# Side-chain replacements in a minibinder against Immunity protein 53

The target was Immunity protein 53 from Bradyrhizobium.

Target sequence: MGYADADPPYKLQDVGDVLERLERWYAAQCNGDWEHTYGITIETLDNPGWNFKVELRDTYLSGRTFEEVAEPQSSDHRKFFHCRVKDDVFAGACPPDRLGEVISIFLRGAETRSAEQIEKLAR

Starting binder sequence: GKYTKEINITVIDKKTGVTVTLTLNLTVDRDKRPTEPAEKTLDGYTVTAFLIIMNKKVTDFLLFVKIVKPDGTKEVKVKEITADDTNVTVEVN

In silico complex, binder last:
Amino acid sequence: MGYADADPPYKLQDVGDVLERLERWYAAQCNGDWEHTYGITIETLDNPGWNFKVELRDTYLSGRTFEEVAEPQSSDHRKFFHCRVKDDVFAGACPPDRLGEVISIFLRGAETRSAEQIEKLAR
Amino acid sequence: GKYTKEINITVIDKKTGVTVTLTLNLTVDRDKRPTEPAEKTLDGYTVTAFLIIMNKKVTDFLLFVKIVKPDGTKEVKVKEITADDTNVTVEVN
């Protein structure tokens, strides 16, 4: 009656890929300075939904252009979805079942610099 | 309970030069979920809007605004507003 055939979930779930990528990004920003002033916030909304925020000041993402994402769903306002960067803060707001998508949108942009860094090293 | 906010939405149509202002009463059902968007039409512009409460103090909101222009085309605008804001301007093309 335990979980003899179950593993700890946080590295093995389908959605765990997004969480693991966010953990790696956050760890990469931790340099003894950034993490004492800035960070990541995940909180629930009254609607209901999620508010996901990343403070970008003093990271390589600071000042980078981000095309705002605003989704109207049909007539159902419960399906709100919005991501933007303002004042060096990435902010995403979404319904209860779309947090992973918001985080993935952030990570897609964040991981572009990693590709550029690898390319420079290969030279 | 419910949170209700009166807001004046000014639509500036850059293509036609037309400006219209519509007053909407927006309601959020804080015990369940938003009950419905508010909607009004003036001079062939139909504006539908709703609020998302962004913090526990109920001082910060996202305002979603859908505009249907006289030619039938649609635009969606999202504005960050506070409880003290009563006027919002959106531009459409």

All structures and binding outcomes described here were predicted by computation, and none was measured in an assay.

## The binder's sheet and the loop around position 35

Step 1 made Thr35Tyr + Val78Thr in the starting binder, the first incumbent. Thr35, in a loop, had grazed target His77, and Val78, in strand 6, had rested on target His82. Against the incumbent, the pair was predicted to give a better binder, and it was carried forward. Tyr35 formed a backbone hydrogen bond with target His77, while Thr78 hydrogen-bonded to target His82 and made a backbone hydrogen bond with target Arg84. The pose also shifted. The added bonds may have helped, but neither replacement could be credited alone.

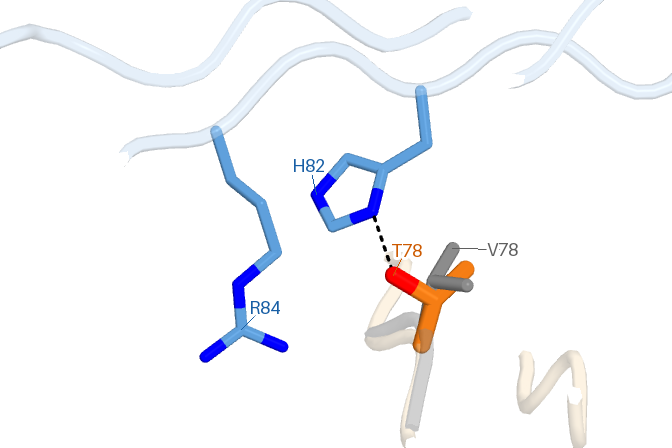
Val78Thr beside target His82 and Arg84, with the old binder laid onto the new pose, the old side chain gray, the new one orange and target residues blue. In every panel, a dashed line is a polar contact in that particular model; the text goes by what most predictions agree on, which may be fewer bonds.

Step 2 tested Tyr35Ser + Lys74Glu. Binder Tyr35 had bonded to target His77, and Lys74, in strand 6, had lain against target Gln73 and hydrogen-bonded to it. For predicted binding, the pair was strongly detrimental and was discarded. No reliable pose emerged, so the lost ring and the reversed charge both remained possible causes.

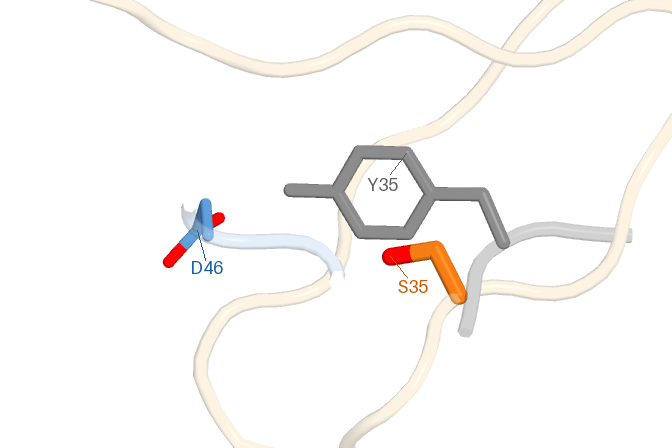
Tyr35Ser, shown with target Asp46.

Step 3 combined Phe50Ser + Met54Tyr + Val76Leu. In the binder, Phe50 of strand 4 had contacted target His77, loop residue Met54 had brushed target Glu43, Thr44, Leu45 and Asn51, and Val76 of strand 6 had sat against target Ala70, Pro72 and His82. After these replacements, the computed affinity was much lower, and the incumbent stood. The binder could not be placed with confidence, leaving no contacts to explain the loss.

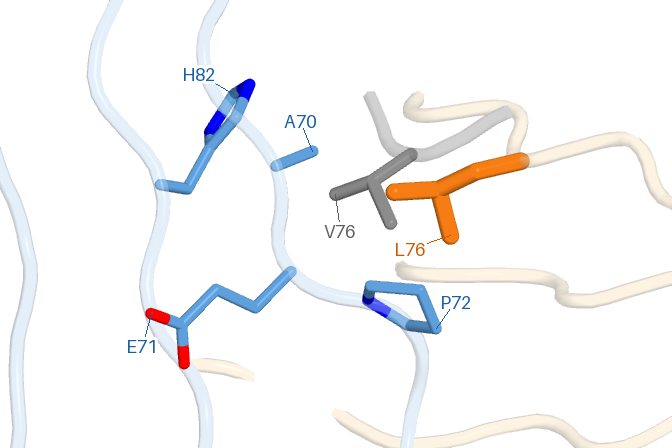
Val76Leu, shown with target Ala70, Glu71, Pro72 and His82.

Step 4 isolated Val76Leu, at the valine that touched target Ala70, Pro72 and His82. The variant's predicted affinity sank far below the incumbent's, and it was dropped. Again the pose was uncertain. The longer leucine may have fitted poorly in this arrangement of the interface, with binder Lys66 and Thr78 present.

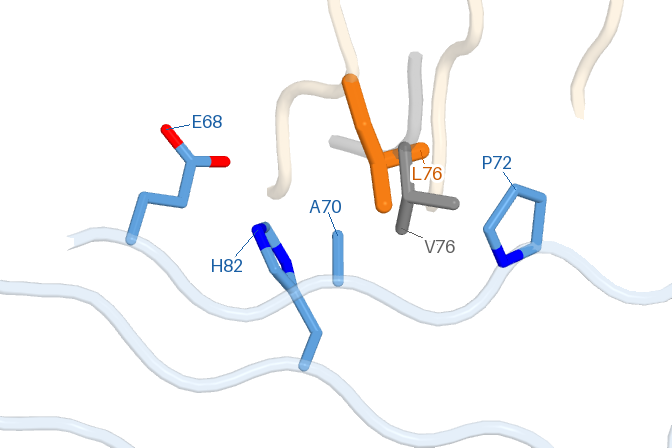
Val76Leu, shown with target Glu68, Ala70, Pro72 and His82.

Step 5 made Lys66Leu in strand 5, where the lysine had hydrogen-bonded to the backbone of target Pro72 and Ser74. The variant was modelled as a far worse binder than the incumbent and was set aside. Leu66 touched the same residues but had no side-chain donor for those bonds. The pose shifted and binder Arg30 lost its salt bridge to target Asp46; in this background, the new packing apparently did not repay the losses.

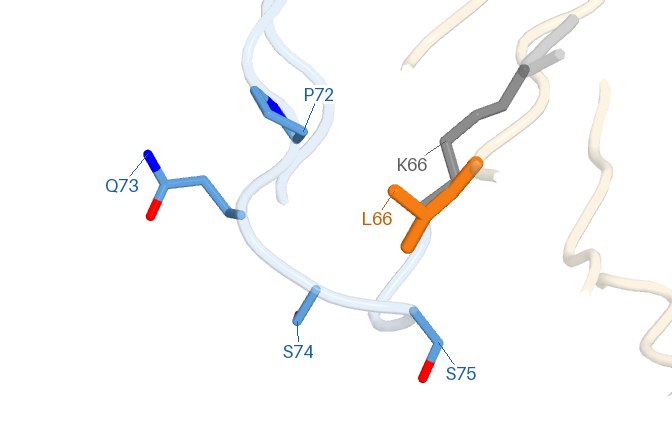
Lys66Leu, shown with target Pro72, Gln73, Ser74 and Ser75.

Step 6 joined Lys66Leu + Val76Leu + Thr78Val. Binder Lys66 had bonded to the target backbone at Pro72 and Ser74, Val76 had touched target Ala70, Pro72 and His82, and Thr78 had bonded to target His82 and Arg84. Next to the incumbent, the variant was predicted to bind better, and it took over. In a shifted pose, Leu66 lay against target Gln73 and Ser74, Leu76 against target Ala70, Glu71 and Pro72, and Val78 against target His82, although the salt bridge from binder Arg30 was lost. Two leucines that had each been very harmful alone were thus accepted together with the restored valine. Plausibly, removing the polar anchors at both 66 and 78 let a nonpolar face settle differently on the target.

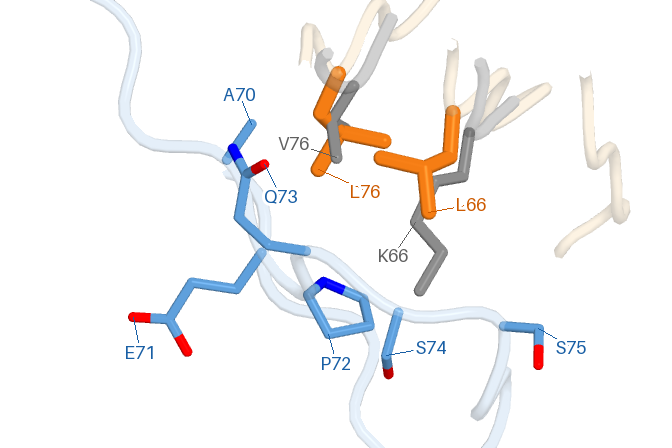
Val76Leu and Lys66Leu beside target Ala70 through Ser75, with the old binder laid onto the new pose.

## The patch around target Leu45, Asp46 and Asn47

Step 7 made Ile52Leu in strand 4, where the isoleucine had contacted target Asn47 and Phe80. Against the incumbent, this was predicted to leave a poorer binder, and it was rejected. Leu52 kept both partners, but binder Met54 lost target Ala93 and binder Leu62 lost target His82. Isoleucine's branch near the backbone, which suits strands, may have supported the surrounding packing better.

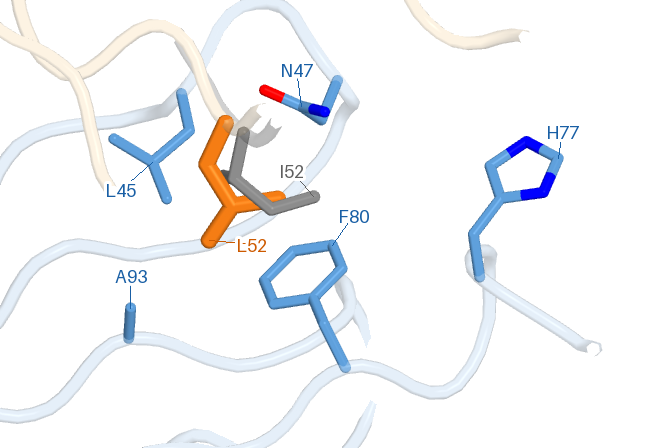
Ile52Leu, shown with target Leu45, Asn47, His77, Phe80 and Ala93.

Step 8 tested Ile53Gln at the adjacent strand position, which had made a backbone hydrogen bond with target Asn47. For modelled binding, the replacement was detrimental and was not kept. Gln53 only skimmed target Leu45 and Asp46, and the bond disappeared. The isoleucine may have held the strand in a shape suited to that bond.

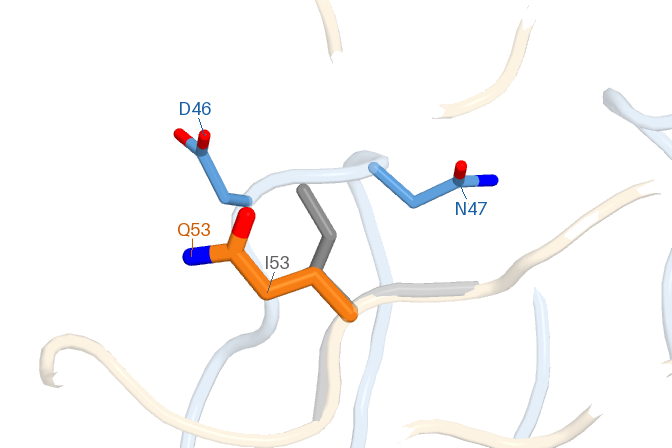
Ile53Gln, shown with target Asp46 and Asn47.

Step 9 made Met54Phe in the following loop, where methionine had lain across target Leu45, Asn51 and Ala93. After the replacement, the expected affinity was much lower, so methionine stayed. Phe54 touched target Leu45 and Asn51 but not Ala93, and binder Lys74 lost a hydrogen bond to the backbone of target Gln73. A rigid ring probably followed this surface less well than a flexible chain.

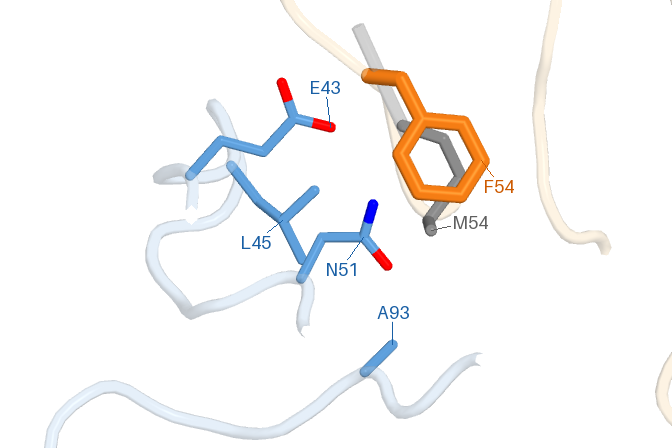
Met54Phe, shown with target Glu43, Leu45, Asn51 and Ala93.

## Binder strand 2 and the contact face

Step 10 introduced Leu22Gln in strand 2, where the leucine had no persistent contact with the target. The variant's predicted affinity rose above the incumbent's, and it became the new incumbent. Gln22 made no persistent contact either. Elsewhere, binder Arg30 regained its salt bridge to target Asp46 and binder Arg33 bonded to that aspartate's backbone, while binder Met54 lost target Ala93 and binder Lys74 lost its bond to target Gln73. The effect was presumably indirect, by a route the contacts did not reveal.

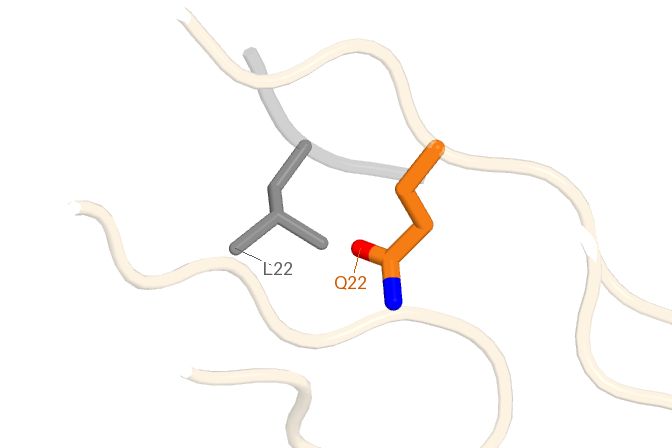
Leu22Gln, with no target residue near enough to be drawn.

Step 11 tested Lys74Glu alone, at a lysine that now only grazed target Gln73. The variant was computed to be a far worse binder than the incumbent and was discarded. Glu74 grazed the same residue, and binder Phe50 lost target Asp76. These small changes explained little, although repulsion from the acidic target residues Glu71 and Asp76 was a possibility.

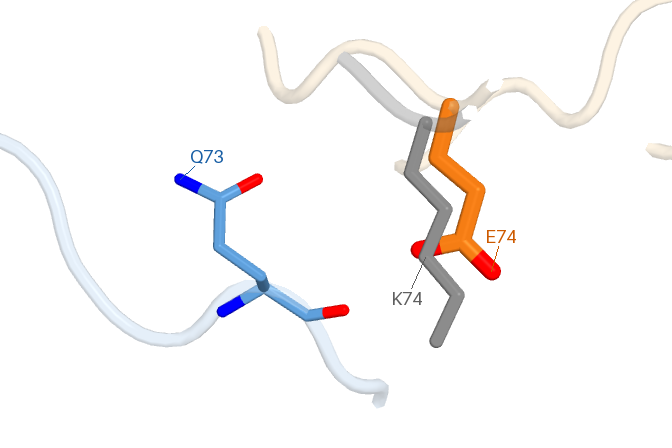
Lys74Glu, shown with target Gln73.

Step 12 made Leu62Ile in strand 5, where the leucine had rested on target His82. Next to the incumbent, the variant was predicted to bind much worse, and it was dropped. Ile62 left the histidine and scarcely reached target Ala93, while binder Met54 lost target Asn51 and binder Leu76 lost target Pro72. Moving the branch toward the backbone probably removed bulk from where the histidine met it.

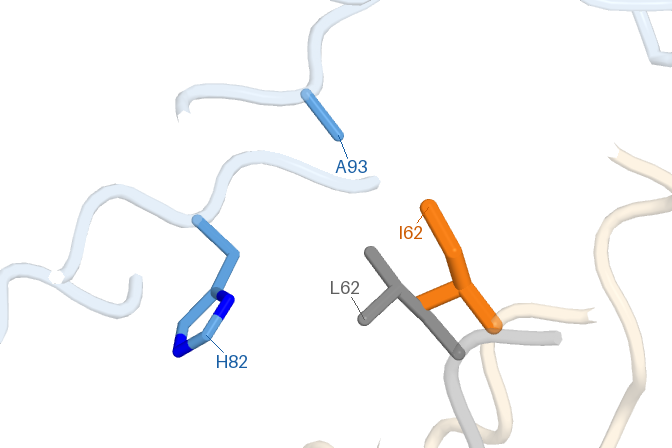
Leu62Ile, shown with target His82 and Ala93.

## Contacts from target Gln73 to Lys86

Step 13 tested Tyr35Gln, at the loop tyrosine that had both leaned on target His77 and made a backbone hydrogen bond with it. Against the incumbent, this was predicted to leave a much poorer binder, and tyrosine was retained. Gln35 preserved the bond but not the packing, suggesting that the backbone bond was only part of this position's contribution.

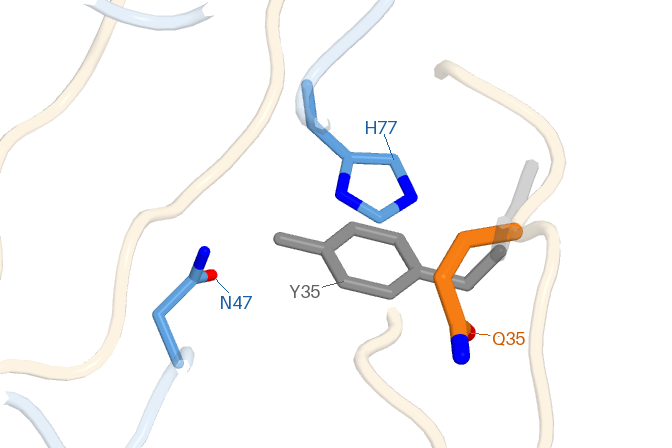
Tyr35Gln, shown with target Asn47 and His77.

Step 14 made Glu80Leu in strand 6. The glutamate, salt-bridged to target Arg84 and Lys86 in the starting design, touched them only lightly in the incumbent. For predicted binding, the replacement was detrimental and was rejected. Leu80 made only marginal contact with target Arg84. A negative charge probably remained useful near these basic residues even without a steady salt bridge.

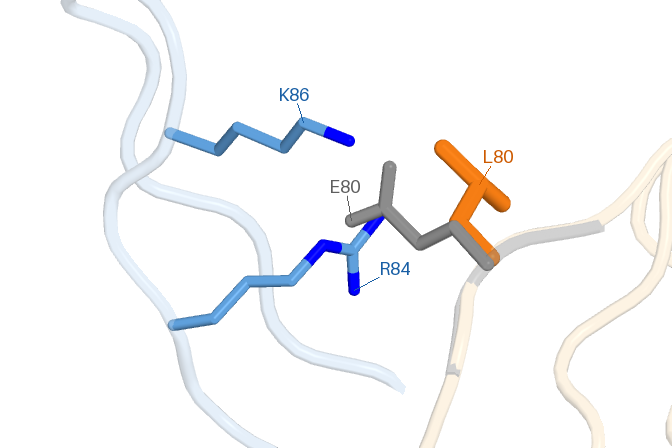
Glu80Leu, shown with target Arg84 and Lys86.

Step 15 tested Lys74Ala, at the lysine that brushed target Gln73. After the replacement, the modelled affinity was lower, and lysine stayed. Ala74 still brushed that glutamine, while binder Arg33 lost its contacts with target Asn47. Removing the charge cost less than reversing it had, consistent with a preference for positive charge here.

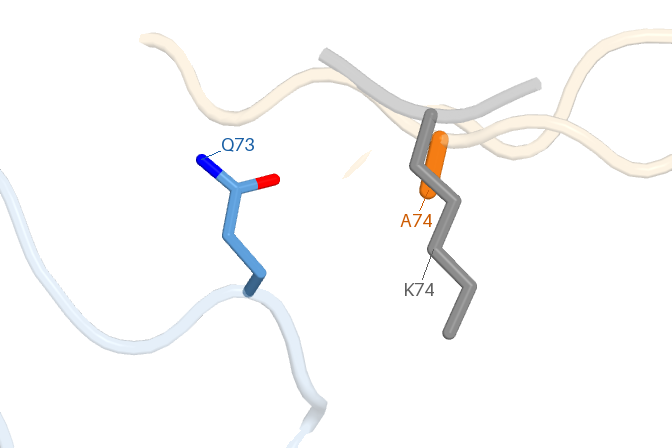
Lys74Ala, shown with target Gln73.

Step 16 restored a starting residue with Tyr35Thr, replacing the tyrosine that lay against target His77. The variant's computed affinity fell below the incumbent's, and it was not adopted. Thr35 kept both the backbone bond and the packing, which may be why it suffered less than glutamine. Binder Phe50 nevertheless lost target Ser75 and Asp76, so the larger tyrosine may have helped to seat that target loop.

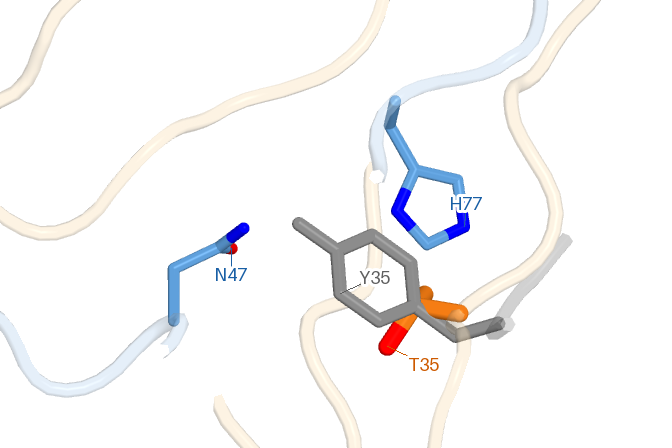
Tyr35Thr, shown with target Asn47 and His77.

## The aromatic residues of the binder's sheet and their neighbors

Step 17 made Phe50Tyr in strand 4, where the ring had lain along target Ser75, Asp76 and His77. The variant was predicted to be a worse binder than the incumbent and was set aside. Tyr50 retained target Ser75 and His77 but lost Asp76. The added hydroxyl may have crowded the loop or been partly buried without a partner.

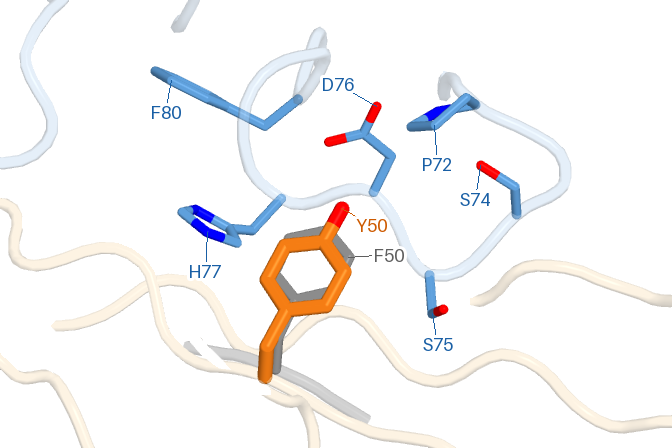
Phe50Tyr, shown with target Pro72, Ser74, Ser75, Asp76, His77 and Phe80.

Step 18 combined Phe64Leu + Lys74Ile. Binder Phe64, in strand 5, had contacted target Phe80 and His82, and Lys74 had skimmed target Gln73. Next to the incumbent, the variant was expected to bind far worse, and it was discarded. In a shifted pose, Leu64 reached only target Phe80, and Ile74 met target Pro72. Lost aromatic packing and lost charge could both have contributed.

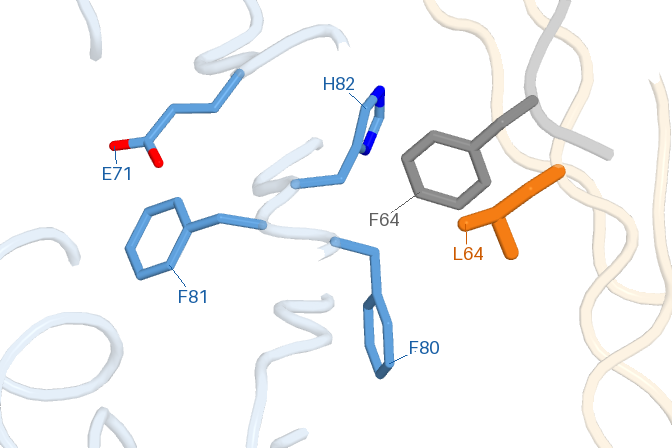
Phe64Leu, shown with target Glu71, Phe80, Phe81 and His82.

Step 19 made Leu62Met + Leu66Val + Glu75Arg in strands 5 and 6. Binder Leu62 had touched target His82, Leu66 had covered target Gln73 and Ser74, and Glu75 had grazed target Gln73. Against the incumbent, the set was predicted to leave a much poorer binder, and it was rejected. Met62 reached target His82 and Ala93, Val66 kept only target Ser74, and Arg75 remained peripheral. Binder Pro37 and Phe50 both lost target Ser75. A looser hold on that target loop was a plausible cause, though no single replacement was isolated.

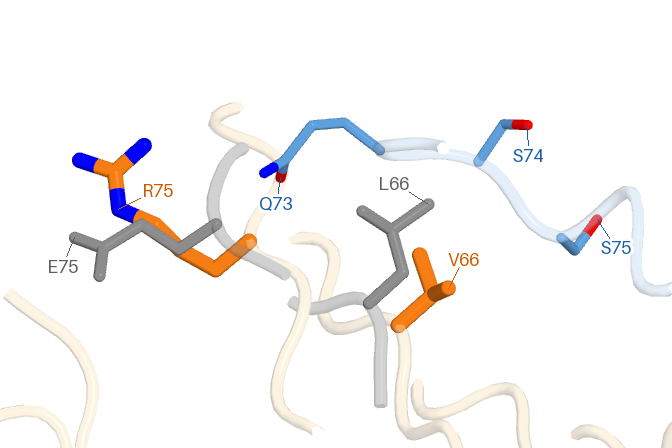
Leu66Val and Glu75Arg, shown with target Gln73, Ser74 and Ser75.

## The interface as a whole

The best design was the incumbent from step 10, carrying Leu22Gln + Thr35Tyr + Lys66Leu + Val76Leu. It was predicted to bind far better than the starting design, with a confidently modelled interface.

Final binder sequence: GKYTKEINITVIDKKTGVTVTQTLNLTVDRDKRPYEPAEKTLDGYTVTAFLIIMNKKVTDFLLFVLIVKPDGTKELKVKEITADDTNVTVEVN

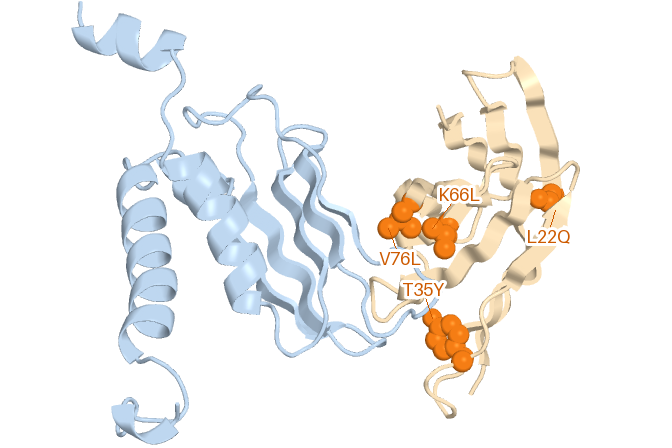
The final complex, with the target pale blue, the binder pale orange and the side chains that differ from the start as orange spheres.

The predictions favored a largely nonpolar binder sheet with closely matched side-chain shapes. Aromatic Phe50 lay along target Ser75 to His77, and Phe64 met target Phe80 and His82. Among the aliphatic residues, Ile52 and Ile53 served the patch of target Asp46, Asn47 and Phe80, while Leu62 and Val78 met target His82. Binder Leu66 and Leu76 covered target Ala70 to Ser74, but were favored only when introduced together with Val78.

Around that sheet, the predictions favored flexible Met54 on target Leu45 and Asn51, and tyrosine at binder position 35 against target His77. They also favored a positive charge at binder position 74, a negative one at 80 and, away from the contacts, glutamine over leucine at 22. Binder Arg30 and Arg33 supplied polar contacts in the region of target Asp46 and Asn47, although neither was varied.

The predictions disfavored an acid at binder position 74, a ring at 54, glutamine at 35 or 53 and an added hydroxyl at 50. Even exchanging leucine and isoleucine at 52 or 62 lowered predicted binding, suggesting that this target rewarded the shape of a side chain as well as its nonpolar character.